Student: An arginine projects from a helix of our target, an EthD domain-containing protein from Hypocreomycetidae, and meets both chains of an antibody Fv.

The target sequence: MGTITTTALYPRTEGKKFDIDYYIGRHLPLAEKIWGPLGMKDWSVVAFKDDKAGNKPLYRYKVVSRWTSIDAIKKATTTAEGKAVLDDAVNYTDEVPIVLVGEENWSKSVDLARD

The starting Fv: VH: DVQLQESGPSLVKPSQTLSLTCSVTGDSKGIYFISWIRKFPGNRLEYMGYVSKSGSTRYNPSLKSRISITRDTSKNQYYLDLNSVTTEDTATYYCANSNFDYWGQGTLVTVSA VL: DIVLTQSPATLSVTPGNSVSLSCRASQSIIKLLHWYQQKSHESPRLLIKYANELESGIPSRFSGSGSGTDFTLSINSVETEDFGMYFCQQLFKPPDTFGGGTKLEIK

Here is the predicted structure of the unmutated complex.
């Protein structure tokens, strides 16, 4: 049984902002406090790098969270308490993220003990 | 650990600009933005605004366009400018880190003719 | 702006007794409320995060409770170093706002 995930991809749109410092320093603690009891198990943030030619990526960040269930995500995004986390987005970005719900069915850690 | 310390003039005349510095020392990796808060005579606290490491700002609307918060990341310093001050701006001014677990010692600024 | 109303304004207590301080919000702030202690000539000291999470290094005689609009800071067996001002802060909607404070003083 795979872990339920959400992935938010924040586009790189000219003229639009993403305040990563607010996101990490205030938004994510808020999300932990509100969505944690509602079923969010963890989060990670990836900042995308330029490619080898120096071209800017299409997305600034992705944010991946693992959840106890799809129903947990529904409660987090539809209840008044849970929506407070979504409402905070005006404080860190004017981008509209692409949000994907998924299930991690295949994973493995690879041993680094080879050359 | 991190330490914050405010510095600047203790007396400013009405209509002038109040300018303060918050110096951050120690392990600043967990500092994402610096907030400015002031305490008026009578123990009323007001959140003034913040500036992030990347330069993003947010200001209390009550201060309108009088406030500017900036930073110099190479010096690990954060600056508060408050324009056109009146005696009502007399307060003790504090800087605090993003999760409010570290505060500077505070600096009293008196606005008087 | 969200208004935080703290009561009582002053609370006199004999060391060893327990007290409760109230903070009431003008609208629901869920649990997005911090509690601070401020002694004379000192900066605010964070005691409680998010209504009920004790800050590291704060004595366990301090605790917080409440959600929505009504919040309580409790101090079991008040000690002499606990006297001073106590403030609540909401972090639900910018701009952040603070309560007017409760002065805890020796009876």
């Amino acid at each position: 049984m795979g872990t339920i995930t959400t992935t938010a991809l924040y586009p790189r749109t000219e003229g639009k902002k993403f305040d990563i410092d607010y996101y990490i320093g205030r938004h994510l603690p808020l999300a932990e406090k509100i969505w944690g009891p509602l079923g969010m198990k963890d989060w990670s943030v990836v900042a995308f790098k330029d490619d080898k030619a120096g071209n800017k990526p299409l997305y600034r960040y992705k944010v991946v969270s693992r959840w106890t269930s799809i129903d947990a995500i529904k409660k987090a995004t539809t209840t008044a308490e849970g929506k407070a986390v979504l409402d905070d987005a005006v404080n860190y970005t004017d981008e509209v993220p692409i949000v994907l719900v998924g299930e991690e069915n295949w994973s493995k850690s690879v041993d680094l003990a080879r050359d | 650990d991190v330490q914050l310390q405010e510095s600047g003039p203790s007396l400013v005349k009405p209509s002038q600009t109040l300018s303060l510095t918050c110096s951050v020392t120690g392990d600043s990796k967990g500092i994402y933005f610096i907030s400015w808060i002031r305490k008026f005579p009578g123990n009323r606290l007001e959140y003034m605004g913040y500036v992030s490491k990347s330069g993003s700002t947010r200001y209390n609307p009550s201060l309108k366009s009088r406030i500017s918060i900036t930073r110099d990341t190479s010096k690990n310093q954060y600056y508060l400018d408050l324009n056109s001050v009146t005696t009502e701006d007399t307060a003790t001014y504090y800087c605090a880190n993003s999760n409010f677990d570290y505060w500077g010692q505070g600096t009293l600024v008196t606005v008087s003719a | 702006d969200i208004v935080l109303t703290q009561s009582p304004a002053t609370l006199s207590v004999t060391p060893g007794n327990s007290v409760s301080l109230s903070c009431r919000a003008s609208q629901s702030i869920i649990k997005l409320l911090h509690w601070y202690q401020q002694k004379s000539h000192e900066s605010p000291r964070l005691l409680i995060k998010y209504a009920n999470e004790l800050e590291s290094g704060i004595p366990s005689r301090f605790s917080g409770s409440g959600s929505g609009t009504d919040f309580t800071l409790s101090i079991n067996s008040v000690e002499t170093e606990d006297f001073g001002m106590y403030f609540c802060q909401q972090l639900f909607k910018p701009p952040d706002t603070f309560g007017g404070g409760t002065k805890l003083e020796i009876k």

How do they fit together?

Tutor: The structures are predicted, and every effect on binding is computed from them rather than measured. Numbering runs sequentially along each chain. Your arginine is target Arg26, which forms a salt bridge with light Asp96 and touches heavy Phe33 and light Leu91. The heavy loops cover target Asp19 through Gly25, while the light loops reach target Leu30, Lys33 and Ile34. Each variant is built on the best design so far, the incumbent, and compared with it.

Student: What does light Pro94Arg do?

Tutor: It comes out level in the prediction, so the start remains the incumbent. Proline only grazes target Asn91, whereas arginine rests against it and forms a salt bridge with target Asp88. It also brings positive charge near target Arg26, which may cancel the benefit.

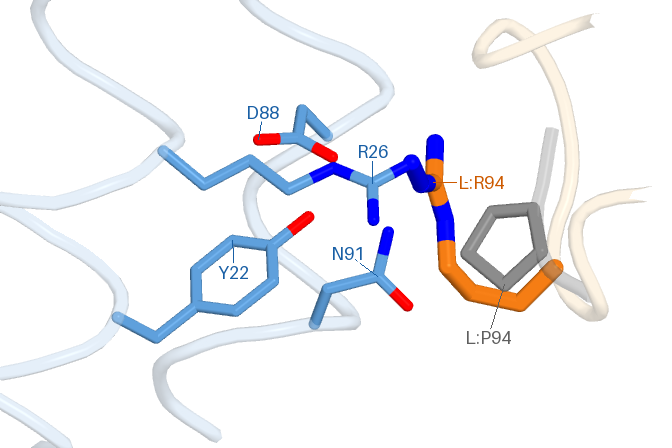
Light Pro94Arg, with the old side chain gray, the new one orange, and target Tyr22, Arg26, Asp88 and Asn91 blue. These views use one predicted model apiece and draw its polar contacts as dashes; the text goes by what most predictions agree on, which may be fewer bonds.

Student: And light Leu32Met/Glu53Leu/Leu91Ala?

Tutor: That variant comes out behind in the prediction. Methionine still meets target Leu30, but light Leu53 cannot keep the salt bridge to target Lys33. Light Ala91 retains the backbone hydrogen bond to target Arg26 while losing leucine's packing there. Either loss could matter.

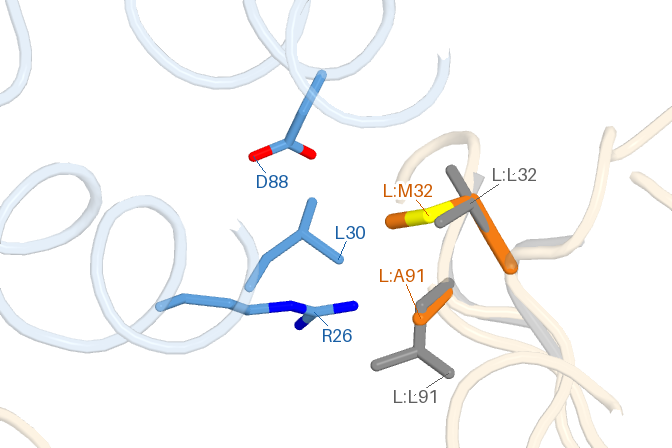
Light Leu32Met/Leu91Ala near target Arg26, Leu30 and Asp88, with the old binder laid onto the new pose.

Student: What about heavy Tyr32Asn/Phe33Tyr with light Asp96Leu?

Tutor: The prediction puts it far behind, with no reliable pose from which to read new contacts. The original heavy rings cover target Asp21, Tyr22 and Ile24 through Arg26. Removing the light aspartate that pairs with target Arg26 is a plausible cause, though that swap is not isolated.

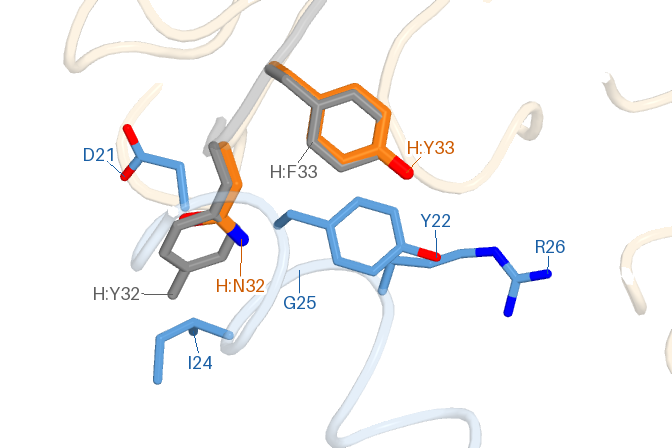
Heavy Tyr32Asn/Phe33Tyr with target Asp21, Tyr22, Ile24, Gly25 and Arg26.

Student: How does heavy Ser56Val/Arg58Gln with light Tyr50Glu fare?

Tutor: It falls behind in predicted binding. The new heavy residues still reach target Asp19 and Asn91. Light Glu50 gains a salt bridge to target Lys33 but gives up tyrosine's contact with target Pro29. Hydrogen bonds to target Asp19 and Lys33 also disappear, perhaps outweighing the new charge pair.

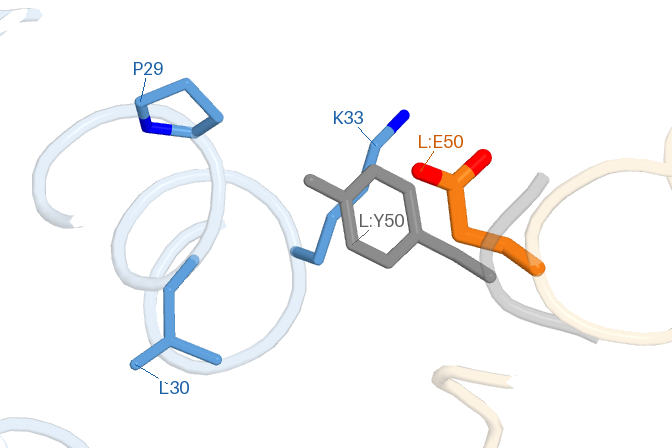
Light Tyr50Glu beside target Pro29, Leu30 and Lys33.

Student: What happens with light Ile30Val?

Tutor: The prediction is essentially unchanged. The shorter valine keeps contact with target Glu81 and loses target Ile34, suggesting that this particular touch contributes little.

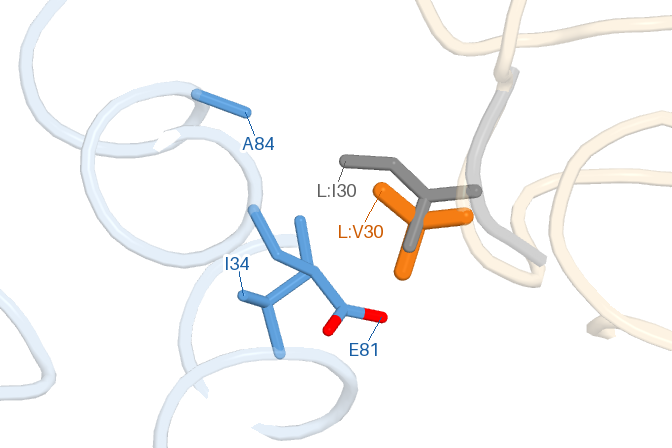
Light Ile30Val near target Ile34, Glu81 and Ala84.

Student: And light Pro94Leu?

Tutor: This swap comes out ahead in the prediction and gives us a new incumbent. Where proline just brushes target Asn91, leucine lies against target Arg26. Arginine has a hydrocarbon stem, and leucine probably covers it without the repulsion that a second arginine brings.

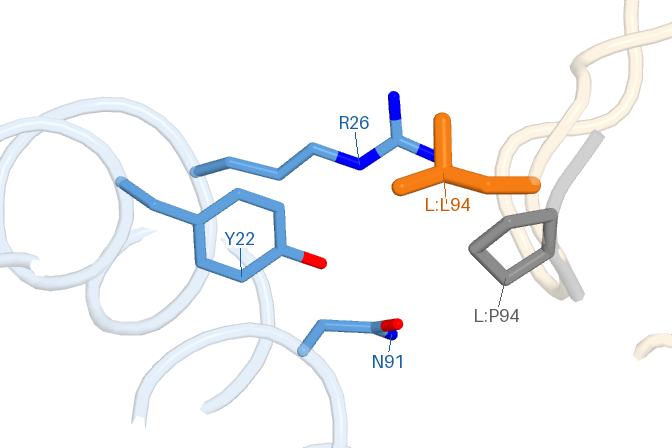
Light Pro94Leu beside target Tyr22, Arg26 and Asn91.

Student: What of heavy Arg58Leu with light Tyr50Asp/Leu94Thr?

Tutor: It lands behind in the prediction, so light Leu94 stays. Threonine replaces leucine's packing against target Arg26 with hydrogen bonds to target Tyr22 and Arg26. Heavy Leu58 touches target Asn91 without arginine's hydrogen bond. Light Asp50 pairs with target Lys33, which loses its hydrogen bond from light Asn52. The new polar contacts apparently fail to repay the losses.

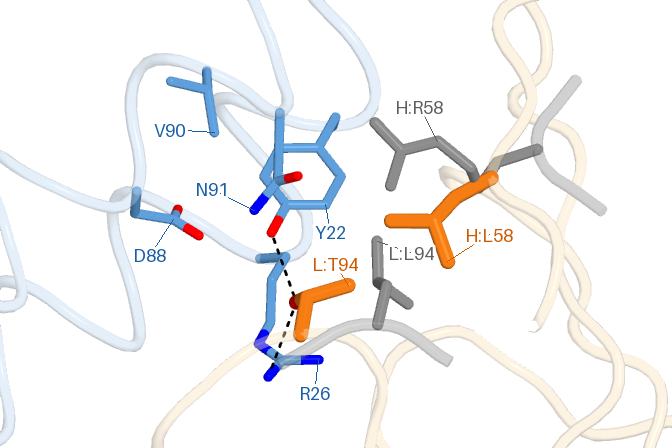
Light Leu94Thr and heavy Arg58Leu with target Tyr22, Arg26, Asp88, Val90 and Asn91.

Student: Where does heavy Phe33Tyr/Ser56Phe/Ser98Gln stand?

Tutor: Ahead in the prediction, and all three swaps carry forward. Heavy Ser56 hardly reaches target Asp19, but phenylalanine spreads across target Lys17, Phe18 and Asp19. Heavy Gln98 settles against target Gly25, which serine only skims, and heavy Tyr33 keeps a ring on target Arg26. Heavy Ser52 also gains a hydrogen bond to target Asp19. Broader coverage probably helps, though no single swap can take the credit.

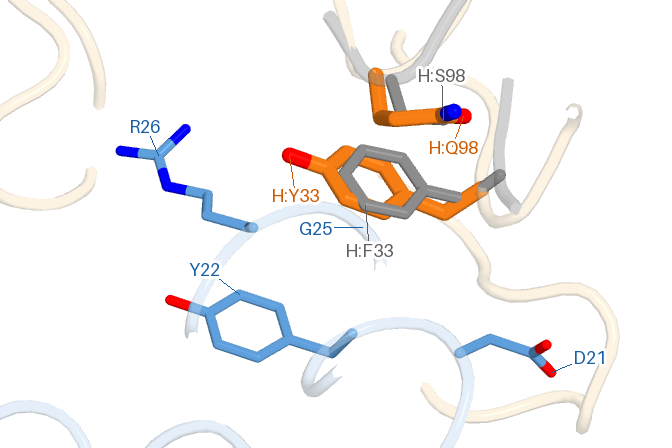
Heavy Phe33Tyr/Ser98Gln near target Asp21, Tyr22, Gly25 and Arg26.

Student: And heavy Arg58Tyr with light Leu91Asn/Phe92Leu?

Tutor: The prediction places this variant ahead, making it the incumbent. Heavy Tyr58 loses arginine's hold on target Asn91, which light Leu94 now touches. Light Asn91 preserves the backbone hydrogen bond to target Arg26, and light Leu92 only grazes target Ala84, where phenylalanine sits closely. These contacts do not explain the gain.

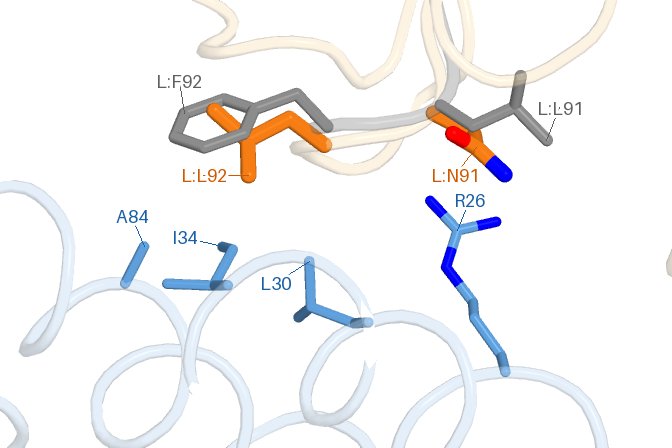
Light Leu91Asn/Phe92Leu with target Arg26, Leu30, Ile34 and Ala84.

Student: How about heavy Tyr50Asn with light Tyr50Asp/Asn91Leu?

Tutor: It ties in the prediction, and the incumbent stays. Heavy Asn50 loses the ring's contact with target Tyr22, which heavy Tyr33 picks up. Light Asp50 gains a salt bridge to target Lys33 as light Glu53 loses its own, so these exchanges may balance. The backbone bond from light position 91 to target Arg26 persists.

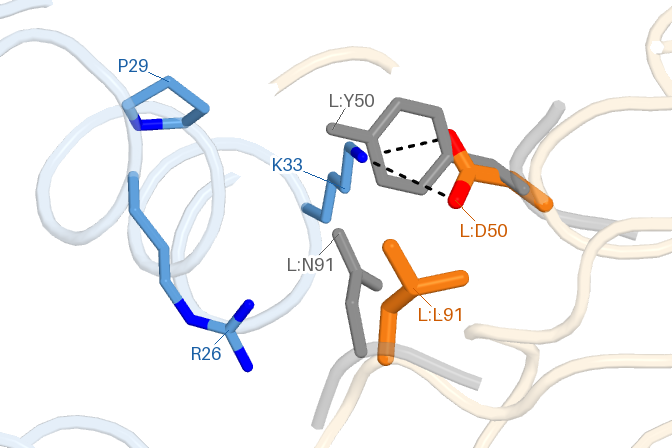
Light Tyr50Asp/Asn91Leu near target Arg26, Pro29 and Lys33.

Student: What comes of heavy Ser28Ile with light Lys31Ser/Leu32Ile?

Tutor: Predicted binding holds level, so these swaps are left aside. Heavy position 28 has no stable target contact either way, and light Ser31 merely brushes target Lys33. Light Ile32 keeps leucine's contacts with target Leu30 and Ile34 and adds target Lys33, without evident benefit.

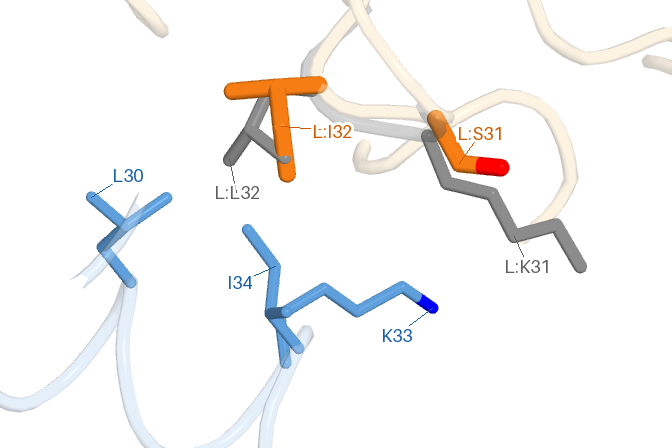
Light Lys31Ser/Leu32Ile beside target Leu30, Lys33 and Ile34.

Student: And heavy Ser54Arg with light Ile30Leu/Leu32Met?

Tutor: It draws even in the prediction and is not kept. Arginine trades serine's side-chain hydrogen bond to target Asp21 for a salt bridge, retains the backbone bond and touches target Ile20. Light Leu30 keeps the same partners, while light Met32 exchanges target Ile34 for Lys33. These look like comparable ways of covering the surface.

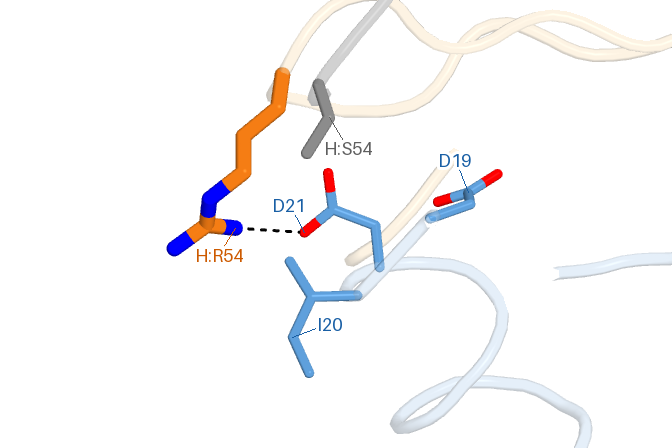
Heavy Ser54Arg with target Asp19, Ile20 and Asp21.

Student: What does heavy Tyr32His change?

Tutor: Very little in the prediction, so tyrosine stays. Histidine covers the same target residues, Asp21, Ile24 and Gly25, and adds a hydrogen bond to the aspartate. That bond may merely replace one made with water.

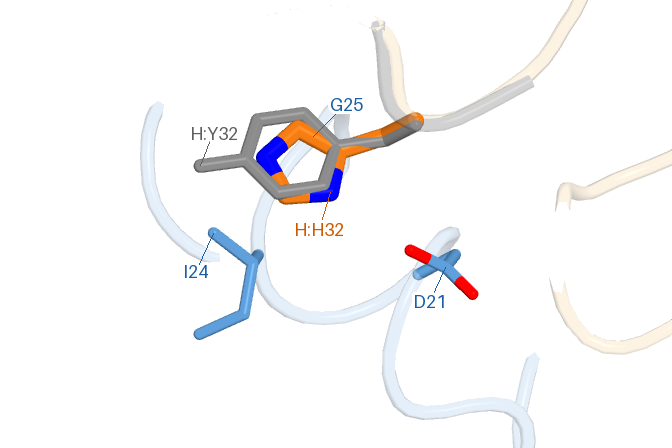
Heavy Tyr32His beside target Asp21, Ile24 and Gly25.

Student: How does heavy Phe56Tyr/Asn99Ser/Phe100Glu compare?

Tutor: It comes out neither ahead nor behind in the prediction, leaving the incumbent in place. Tyrosine spans target Lys17, Phe18 and Asp19 as phenylalanine does, suggesting that either ring suits this loop. Heavy Ser99 loses a faint touch on target Gly25, and heavy position 100 has no lasting target contact before or after.

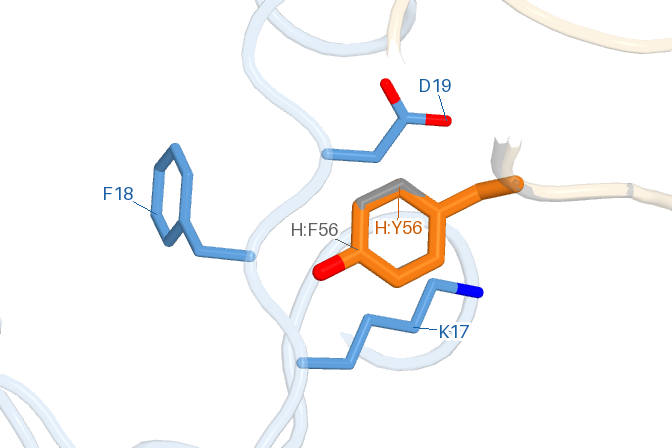
Heavy Phe56Tyr with target Lys17, Phe18 and Asp19.

Student: And heavy Tyr32Asn alone?

Tutor: The prediction calls it even, and the incumbent stands. Asparagine loses target Ile24 but still meets target Asp21 and Gly25. Since heavy Tyr33 is already present, both heavy swaps from the variant that falls far behind are tolerated here. That points toward light Asp96Leu as the cause, although the background differs.

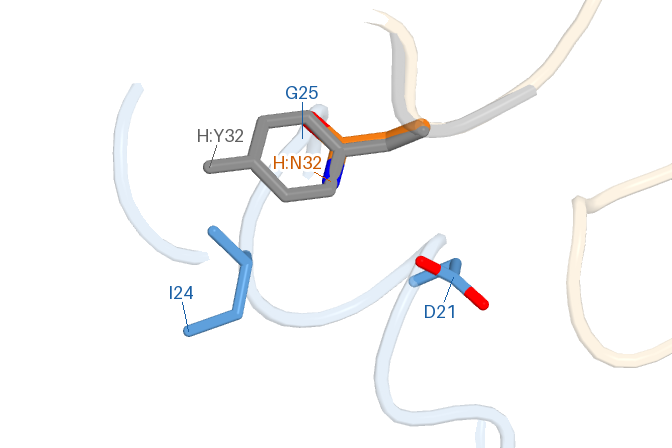
Heavy Tyr32Asn near target Asp21, Ile24 and Gly25.

Student: What about heavy Ser52Asp?

Tutor: It is level in the prediction, so serine remains. Aspartate loses the hydrogen bond to target Asp19 and rests against target Asp21, placing negative charge near both. One might expect a penalty, and the contacts leave its absence unexplained.

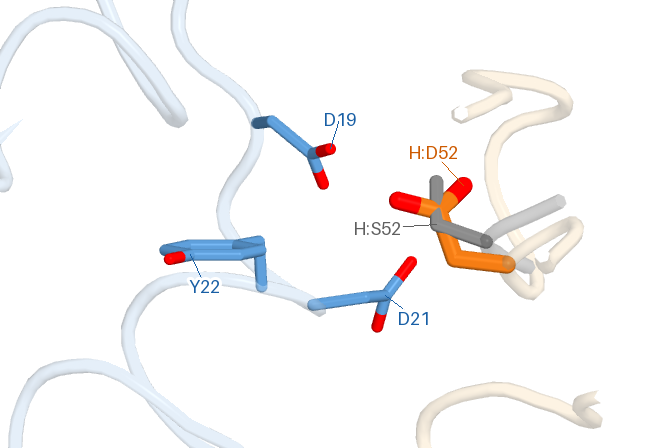
Heavy Ser52Asp beside target Asp19, Asp21 and Tyr22.

Student: Which design is best overall?

Tutor: The one carrying heavy Phe33Tyr/Ser56Phe/Arg58Tyr/Ser98Gln and light Leu91Asn/Phe92Leu/Pro94Leu. It comes out far ahead of the start in predicted binding, with a confidently modelled interface.

Its sequence: VH: DVQLQESGPSLVKPSQTLSLTCSVTGDSKGIYYISWIRKFPGNRLEYMGYVSKSGFTYYNPSLKSRISITRDTSKNQYYLDLNSVTTEDTATYYCANQNFDYWGQGTLVTVSA VL: DIVLTQSPATLSVTPGNSVSLSCRASQSIIKLLHWYQQKSHESPRLLIKYANELESGIPSRFSGSGSGTDFTLSINSVETEDFGMYFCQQNLKLPDTFGGGTKLEIK

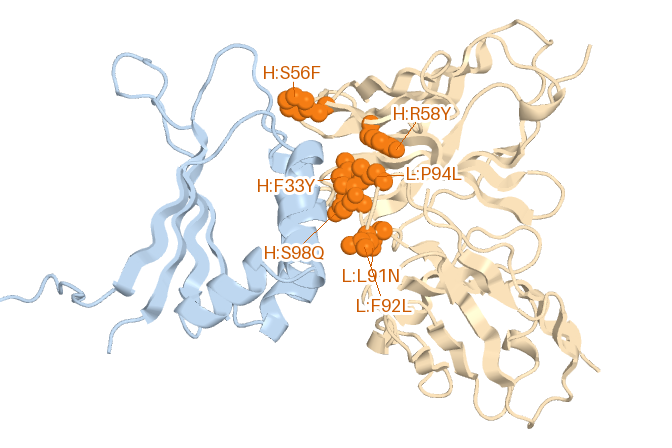
The whole final complex, with the target pale blue, the binder pale orange, and side chains that differ from the start as orange spheres.

Student: So what does this target want from a binder?

Tutor: The predictions favor surrounding target Arg26 with an aspartate at light 96, an aromatic ring at heavy 33, a backbone hydrogen bond at light 91 and leucine at light 94, the only swap shown to help by itself.

They also favor a ring at heavy 56 over target Lys17 through Asp19, together with glutamine at heavy 98 against target Gly25. Serines at heavy 52 and 54 supply hydrogen bonds to the target's aspartates, though both appear replaceable. Farther along, a hydrophobic residue at light 32 suits target Leu30, while light Tyr50 and Glu53 hold target Lys33. Heavy 32 and light 30 tolerate some variety.

The predictions argue most against removing the acidic partner of target Arg26, and also against thinning the packing around it or leaving target Lys33 unpaired, though these warnings rest on combined swaps. Avoid adding salt bridges for their own sake, since no variant that gains one comes out ahead in the prediction.